The target is a MarR family winged helix-turn-helix transcriptional regulator from Alphaproteobacteria.

Target sequence: MTNAPALMIRLSGLLFWFDESLQASLAKAGYRPVTRTQSMFLLCLAAGENRPSRLATMLGVSRQAVSHVIAELSRRGLITLAVDPEDARGRIVEYSDGADDLRQAAHIAVSELEKLLRRRIGADAFKSLREGLAHDWGEPVVIDVPPPAPAKTAKSVKARRKPKTG

Starting minibinder: MSEELKKLIEKLENMAKKHGIELPKSLKEVKKVVEEIMEKMSKEEAEEFLSIARKVKEKMAEEDVKKGYRQVVALVAMLEDALLRSR

A model of the two together, with the target as the first chain:
């Protein structure tokens, strides 16, 4: 193959390698597993995003789906909801004290995985990867792409016409 | 361990000692040490402490230093969270 896979494909693979390794490591140590969605939710929280509407946007799921994740993690004693200091009608997600052991274990496991990654890809490549990721990528952007081709069906032709006059 | 790493660790110890804080000797002590840092250091001092602790963590990983490494990892993570939540 003359071209490397797209960067996006490579980044997703690395993320899944970290999460799969982390979950297996925590399970071996006796912690209850979390789903991939729950793990990604906790990762967003660790990165500083604690507002449910923003978490839904980041995870690409509905606000209702985020409410389900919050309920499950709360029932496990891992998170709590608090009043949003910037909006008294809103809530923010916080780690509870019940998550302290899990959080310490997770950070230790991730740090060991980073050391392993550094060994496998080399110190220079690891440093460059980390430094590149530390830059600000800005907000998501919209790229102009070719629109889809028109559908060619009898129903499609009828749907494009407004048979009833306004 | 390298002289650079020894100097960084000494700097953390001196900053903590200035406020009567001992660095954690076990994982179970990390939470209490973070609480003491947040209570006794100014926000600017705590942020400087975190900056140096991150460097210690990185150097320990590079030099494959095992003793104390897990405590430093946990300390950095928990202090990062405490400072993030205090803003």
């Amino acid at each position: 193959m003359t071209n490397a896979p797209a960067l996006m494909i490579r980044l997703s693979g690395l993320l899944f390698w970290f999460d799969e390794s982390l979950q297996a490591s925590l399970a071996k140590a006796g912690y209850r597993p979390v789903t991939r969605t729950q793990s990604m939710f906790l990762l967003c929280l660790a990165a500083g995003e604690n507002r449910p509407s923003r978490l839904a946007t980041m995870l690409g799921v509905s606000r209702q789906a985020v409410s389900h994740v919050i309920a499950e993690l709360s029932r496990r004693g891992l998170i709590t909801l608090a009043v949003d200091p910037e909006d008294a009608r809103g809530r923010i997600v916080e780690y509870s004290d019940g998550a302290d052991d899990l959080r310490q274990a997770a950070h230790i496991a991730v740090s060991e995985l980073e050391k392993l990654l550094r060994r496998r890809i080399g110190a220079d490549a690891f440093k460059s990867l980390r430094e590149g990721l530390a830059h600000d990528w800005g907000e998501p952007v919209v790229i102009d792409v070719p629109p889809p081709a028109p559908a060619k069906t009898a129903k499609s032709v009828k749907a494009r016409r407004k048979p009833k006059t306004g | 361990m390298s002289e650079e790493l020894k100097k960084l660790i000494e700097k953390l110890e001196n900053m903590a000692k200035k406020h009567g804080i001992e660095l954690p000797k076990s994982l179970k002590e990390v939470k209490k040490v973070v609480e003491e840092i947040m209570e006794k250091m100014s926000k600017e001092e705590a942020e400087e402490f975190l900056s140096i602790a991150r460097k210690v963590k990185e150097k320990m990983a590079e030099e494959d230093v095992k003793k104390g490494y897990r405590q430093v990892v946990a300390l950095v993570a928990m202090l990062e969270d405490a400072l993030l939540r205090s803003r």

Every structure and outcome here is a computed prediction, untested by experiment.

We begin with Lys57Glu/Tyr69Phe in the binder, which ranks worse than the starting design. In helix 3, Lys57 only grazes the target's Ser111, whereas Glu57 hydrogen-bonds to it. In helix 4, Phe69 keeps the tyrosine's packing on the target's Lys115 and adds Ser111. Elsewhere, binder Arg70 gains a salt bridge to target Glu112, but binder Leu27 loses a backbone hydrogen bond with target Gln104. The new contacts bring no net benefit, and we keep the starting design.

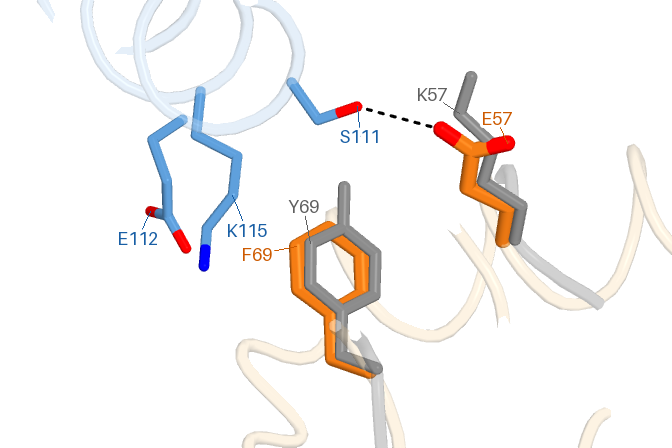
Tyr69Phe and Lys57Glu near target Ser111, Glu112 and Lys115, with old side chains in gray, new ones in orange and target residues in blue. Throughout, dashed lines are the polar contacts of just the one model drawn; the text follows the consensus of the predictions, so the two can differ.

Lys55Glu/Ala74Tyr scores above the starting design and becomes the best design so far. Position 55, in helix 3, has no lasting contact with the target as either residue. In helix 4, Ala74 rests on the target's Gln104, and the larger tyrosine reaches His107 too. Binder Leu27 trades its hydrogen bond with Gln104 for packing, while Val73 leaves target Ile108. The ring's added reach may help, but we cannot separate the two substitutions.

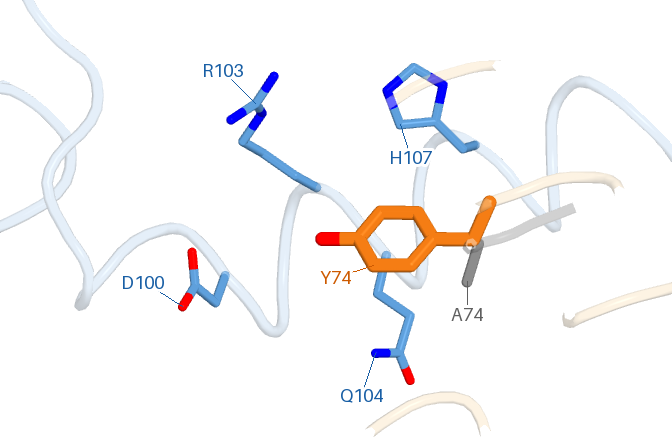
Ala74Tyr beside target Asp100, Arg103, Gln104 and His107.

Next, Val30Thr/Met78Phe ranks far lower than the best design so far and is dropped. Neither valine nor threonine at position 30, in helix 2, engages the target steadily. Phe78, in helix 4, lies against the target's Arg103 just as methionine does, and binder Val73 regains target Ile108. These contacts do not account for so large a fall.

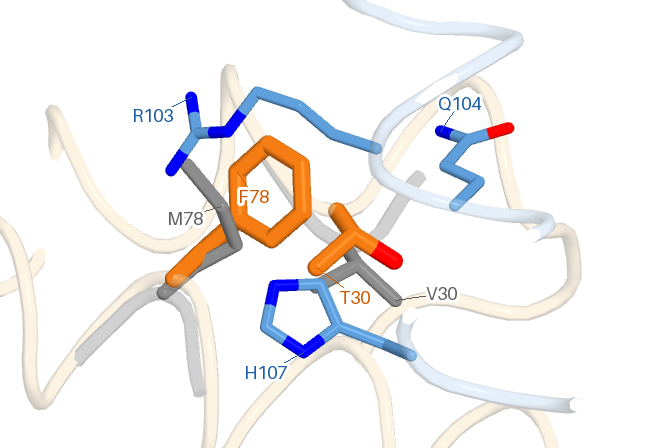
Met78Phe and Val30Thr, with target Arg103, Gln104 and His107.

Arg70Glu is expected to enhance affinity, and we carry it forward. This helix 4 position packs on the target's Ile108 before and after, presumably through the carbon stem that both side chains share. Binder Tyr74 loses touch with target His107, and binder Arg85 loses a hydrogen bond to the backbone of target Leu45. The contacts leave the improvement unexplained.

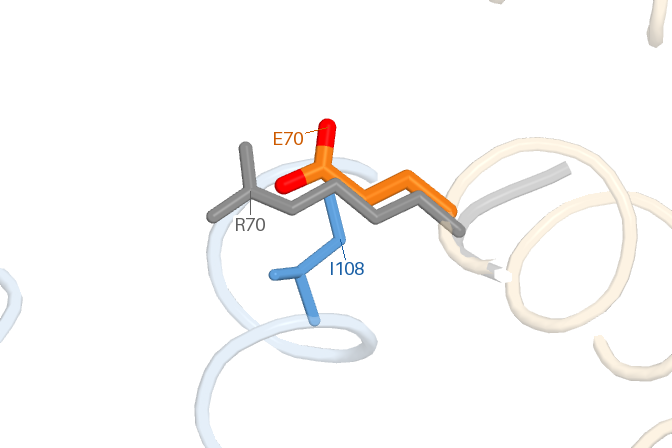
Arg70Glu next to target Ile108.

With Leu27Val, the design scores far below the best design so far. Leu27, in helix 2, nestles against the target's Gln104 and Ile108. Valine holds on to neither, and the binder docks differently. Valine is also hydrophobic, but it is shorter and branches nearer the backbone, so reach and shape probably matter here. Leucine stays.

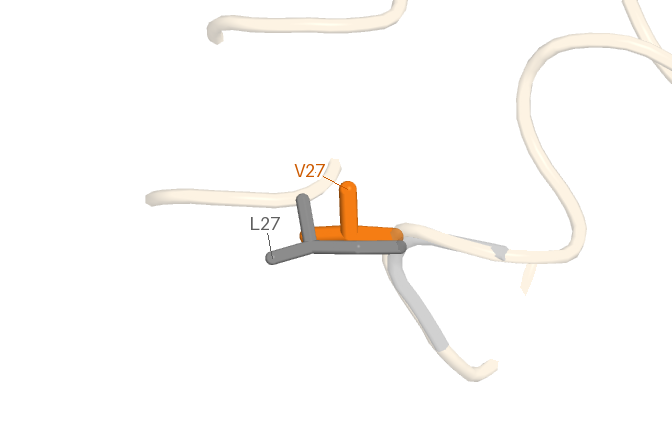
Leu27Val, with the previous binder overlaid on the variant's pose and no target residue near enough to draw.

Leu27Val/Lys67Glu is expected to be a much weaker binder than the best design so far, and is also set aside. This time Val27 touches the target's Gln104 but still misses Ile108, while binder Tyr74 recovers target His107. Loop position 67 makes no stable target contact with either charge. Since valine alone causes a large drop, it is the likely cause here too.

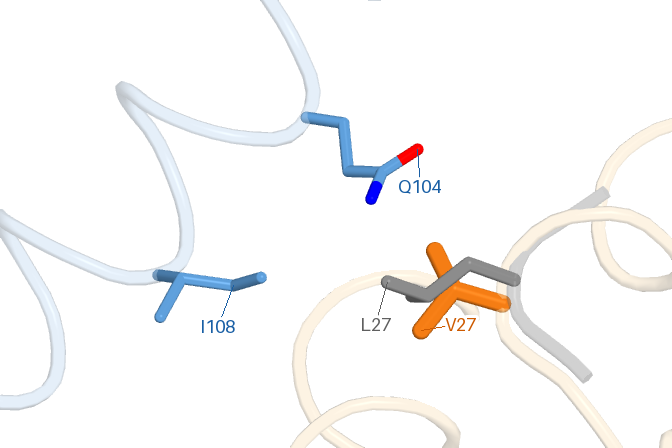
Leu27Val with target Gln104 and Ile108.

Met78Phe on its own ranks far worse, so the best design so far is unchanged. Methionine packs on the target's Arg103, but with phenylalanine the binder has no reliable placement, and we cannot read its contacts. In this setting, a rigid ring may be harder to accommodate than a flexible chain.

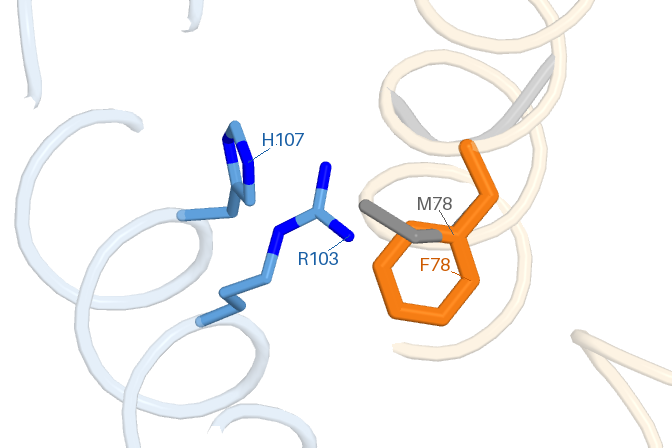
Met78Phe near target Arg103 and His107, with the variant overlaid on the earlier design's pose.

Tyr74Ala/Met78Phe ranks higher and takes over as the best design so far. Ala74 keeps the contact with the target's Gln104, and Phe78 now spreads across Asp100, Arg103 and Gln104. Binder Leu27 recovers its backbone hydrogen bond with Gln104, Val73 returns to target Ile108, and Asp81 settles against target Tyr95.

This variant differs from the previous one only at position 74, so alanine there is what makes Phe78 favorable. Positions 74 and 78 lie about one helical turn apart, and two rings probably crowd each other. That would also fit Val30Thr/Met78Phe, which contains Tyr74.

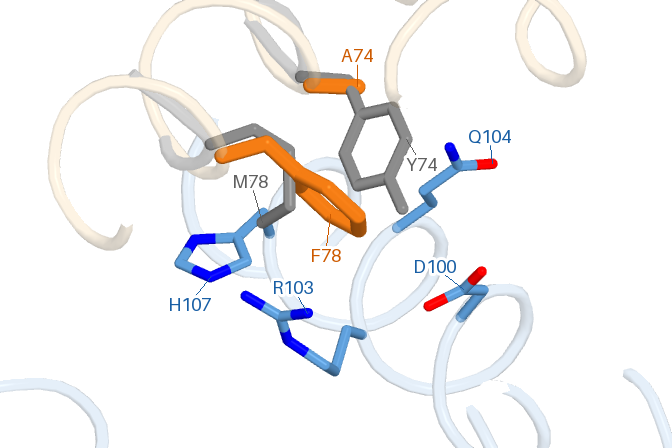
Met78Phe and Tyr74Ala facing target Asp100, Arg103, Gln104 and His107.

Lys57Ala/Tyr69Gln is expected to reduce affinity sharply, and we leave it behind. Alanine gives up the faint contact of Lys57 with the target's Ser111. Gln69 hydrogen-bonds to that serine, but the tyrosine's packing on target Lys115 is gone. A ring lying along the lysine's carbon chain may be worth more than that bond, although position 57 could share the blame.

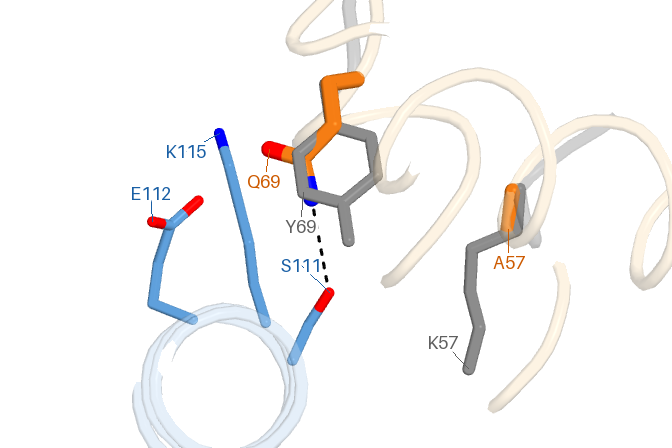
Tyr69Gln and Lys57Ala with target Ser111, Glu112 and Lys115.

Pro24Phe/Val73Ser scores far below the best design so far and is discarded. Pro24 lies in a loop without a steady target contact, whereas Val73, in helix 4, fits against the target's His107, Ile108 and Ser111. The variant cannot be docked with confidence. A small polar serine probably fills this patch poorly, though replacing the proline could also disturb the binder's fold.

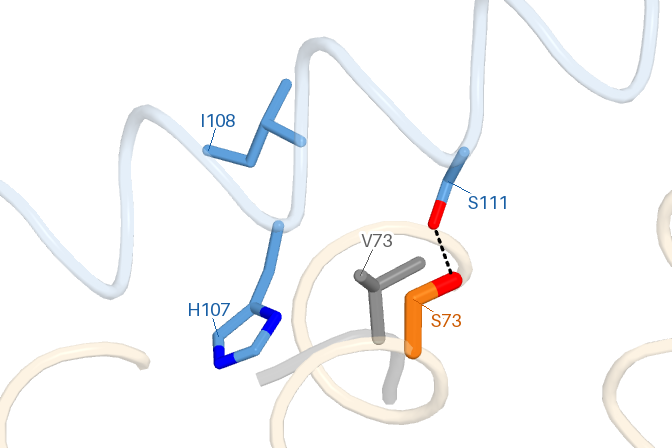
Val73Ser beside target His107, Ile108 and Ser111.

Ala77Leu/Phe78Gln likewise ranks far lower and is not kept. Before the change, Ala77 in helix 4 sits against the target's His107, and Phe78 covers Asp100, Arg103 and Gln104. Afterward, the binder's position is uncertain. Leucine may be too bulky for the alanine's place, glutamine may be a poor replacement for a flat nonpolar ring, or both.

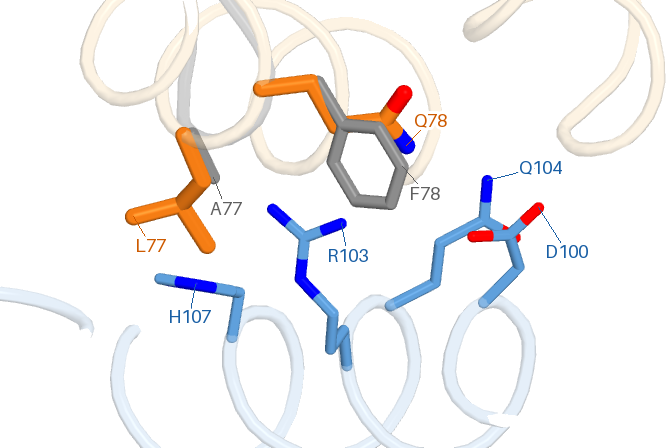
Phe78Gln and Ala77Leu near target Asp100, Arg103, Gln104 and His107, with the variant overlaid on the earlier design's pose.

For Asp64Ser/Phe78Met, we expect a much weaker binder, and again keep the best design so far. Asp64, in a loop, forms a salt bridge with the target's Lys115. The variant binds in another orientation, where Ser64 merely brushes target Gln104 and Met78 has no lasting partner. The starting design holds the original pose with Met78, which casts suspicion on the lost salt bridge without isolating it.

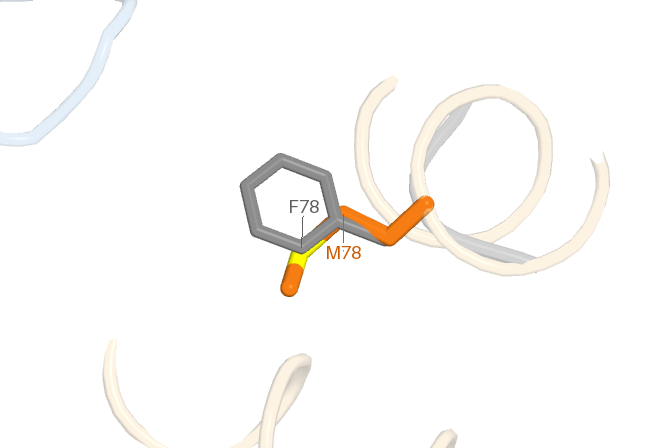
Phe78Met, with the previous binder overlaid on the variant's pose and no target residue within drawing range.

Leu27Glu/Leu75Met ranks far worse and goes no further. Position 75, in helix 4, makes no steady target contact either way. Leucine's packing on the target's Gln104 and Ile108 disappears, along with its backbone hydrogen bond, and Glu27 instead pairs with target Arg103 in a different pose. A charged group seems ill suited to the leucine's site, though the methionine is not tested alone.

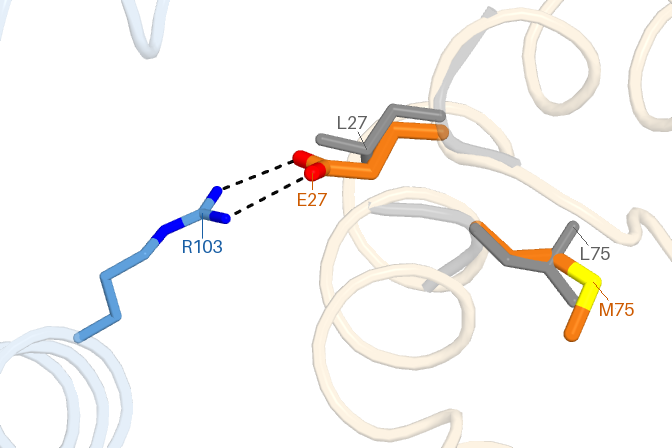
Leu27Glu and Leu75Met with target Arg103, the previous binder overlaid on the variant's pose.

Asp81Ile is expected to reduce affinity, so aspartate stays. From helix 4, Asp81 packs on the target's Tyr95 and forms a salt bridge with Arg103. Isoleucine keeps Tyr95 and adds target Ala46, but has no charge to offer the arginine. The extra nonpolar contact apparently does not repay the lost ion pair.

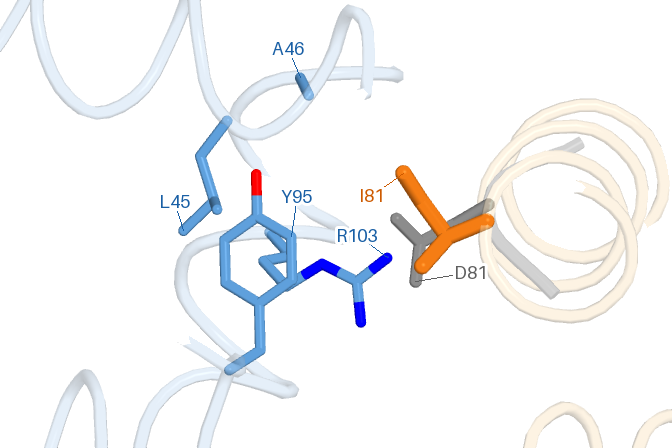
Asp81Ile among target Leu45, Ala46, Tyr95 and Arg103.

Leu84Trp also scores below the best design so far and is not adopted. Near the end of helix 4, Leu84 only skims the target's Ala46, Ala47 and Gly48, while tryptophan presses on Ala47 and Gly48. The contacts give no clear reason for the decline, though these small residues may offer a large ring little burial.

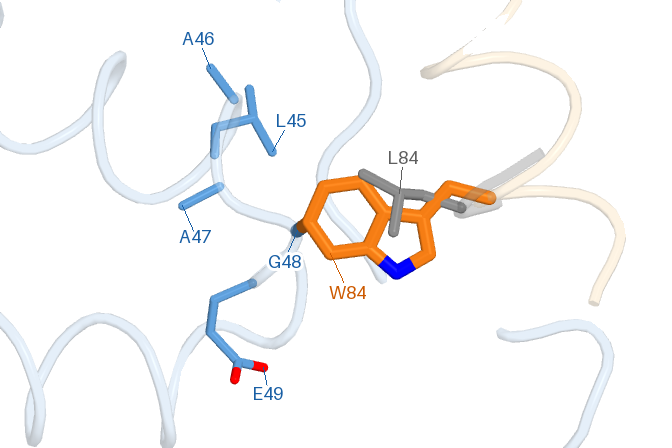
Leu84Trp alongside target Leu45, Ala46, Ala47, Gly48 and Glu49.

Leu27Gln ranks far lower, and we retain leucine. The contacts with the target's Gln104 and Ile108 are lost, and the binder takes up another pose in which Gln27 hydrogen-bonds to target Arg103. Glutamine is neutral and close to leucine in size, which suggests that the site needs nonpolar character as well as reach.

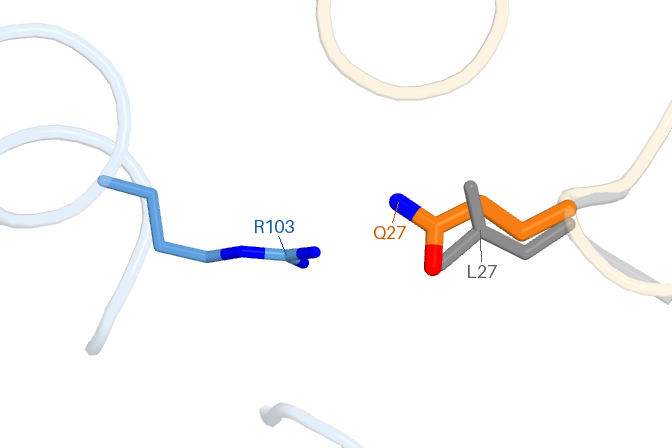
Leu27Gln with target Arg103, the previous binder overlaid on the variant's pose.

Glu70Lys ranks about level with the best design so far, which remains in place. Lysine packs on the target's Ile108 as glutamate does. Reversing the charge makes little difference, so the earlier gain from Arg70Glu is hard to attribute to negative charge. A carbon stem against the isoleucine may be enough.

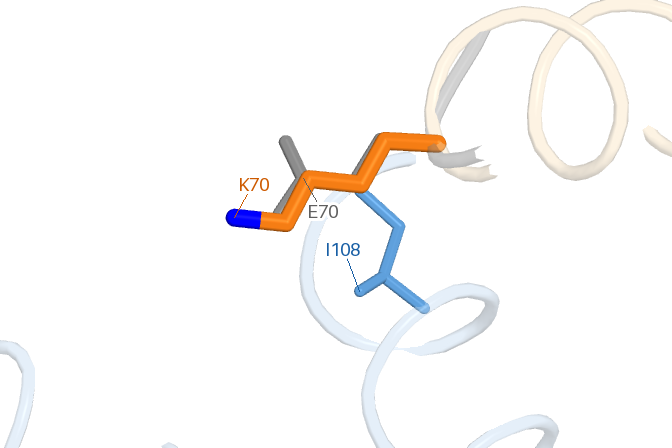
Glu70Lys next to target Ile108.

Leu27Asp is expected to reduce affinity greatly and is not carried forward. The short, charged aspartate keeps none of leucine's contacts with the target's Gln104 and Ile108, and the binder shifts. Binder Lys31 and Phe78 stop packing on target Asp100, and Asp81 stops packing on target Tyr95. Together with the other replacements, this suggests that Leu27 helps seat the rest of the interface.

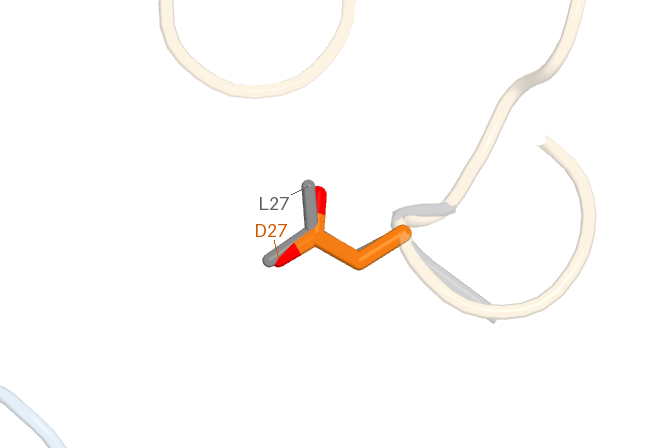
Leu27Asp, with the previous binder overlaid on the variant's pose and no target residue close enough to show.

The best design overall is the one reached with Tyr74Ala/Met78Phe. Relative to the start, it carries Lys55Glu/Arg70Glu/Met78Phe, with position 74 back at alanine. It ranks far better than the starting design, and its interface is predicted with confidence.

Final sequence: MSEELKKLIEKLENMAKKHGIELPKSLKEVKKVVEEIMEKMSKEEAEEFLSIAREVKEKMAEEDVKKGYEQVVALVAFLEDALLRSR

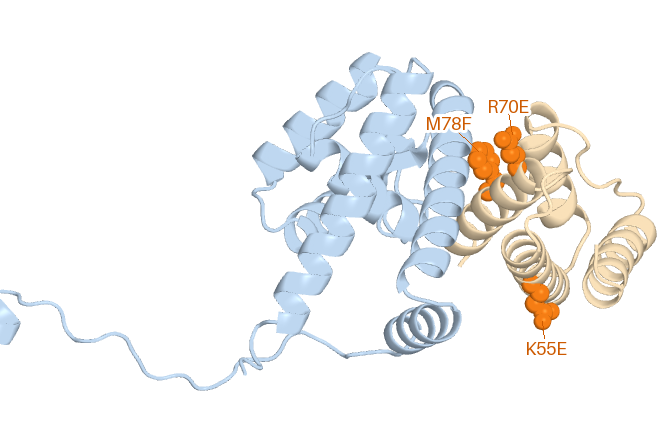
The whole final complex, with the target in pale blue, the binder in pale orange and side chains that differ from the start as orange spheres.

So what does this target want? The predictions favor close packing along its helical surface from Asp100 to Lys115. Binder position 27 calls for leucine against Gln104 and Ile108. Along helix 4, the favored arrangement puts Val73 on His107, Ile108 and Ser111, small alanines at 74 and 77, and Phe78 across Asp100, Arg103 and Gln104. Binder Tyr69 and Ala61 cover the target's Lys115, while position 70 accepts a long side chain of either charge against Ile108.

Around that core, the modelled interface pairs opposite charges: binder Lys31 with target Asp97 and Asp100, Glu58 with Arg130, Asp64 with Lys115, and Asp81 with Arg103. Only Asp81 is tested alone, and the support for positions 64, 69, 73 and 77 comes from paired substitutions.

The predictions argue against shorter, polar or charged residues at binder position 27, aromatic rings at both 74 and 78, trading the acid at 81 for a hydrophobic residue, and tryptophan at 84. They favor preserving the snug core and its salt bridges over adding bulk or new polar contacts at their expense.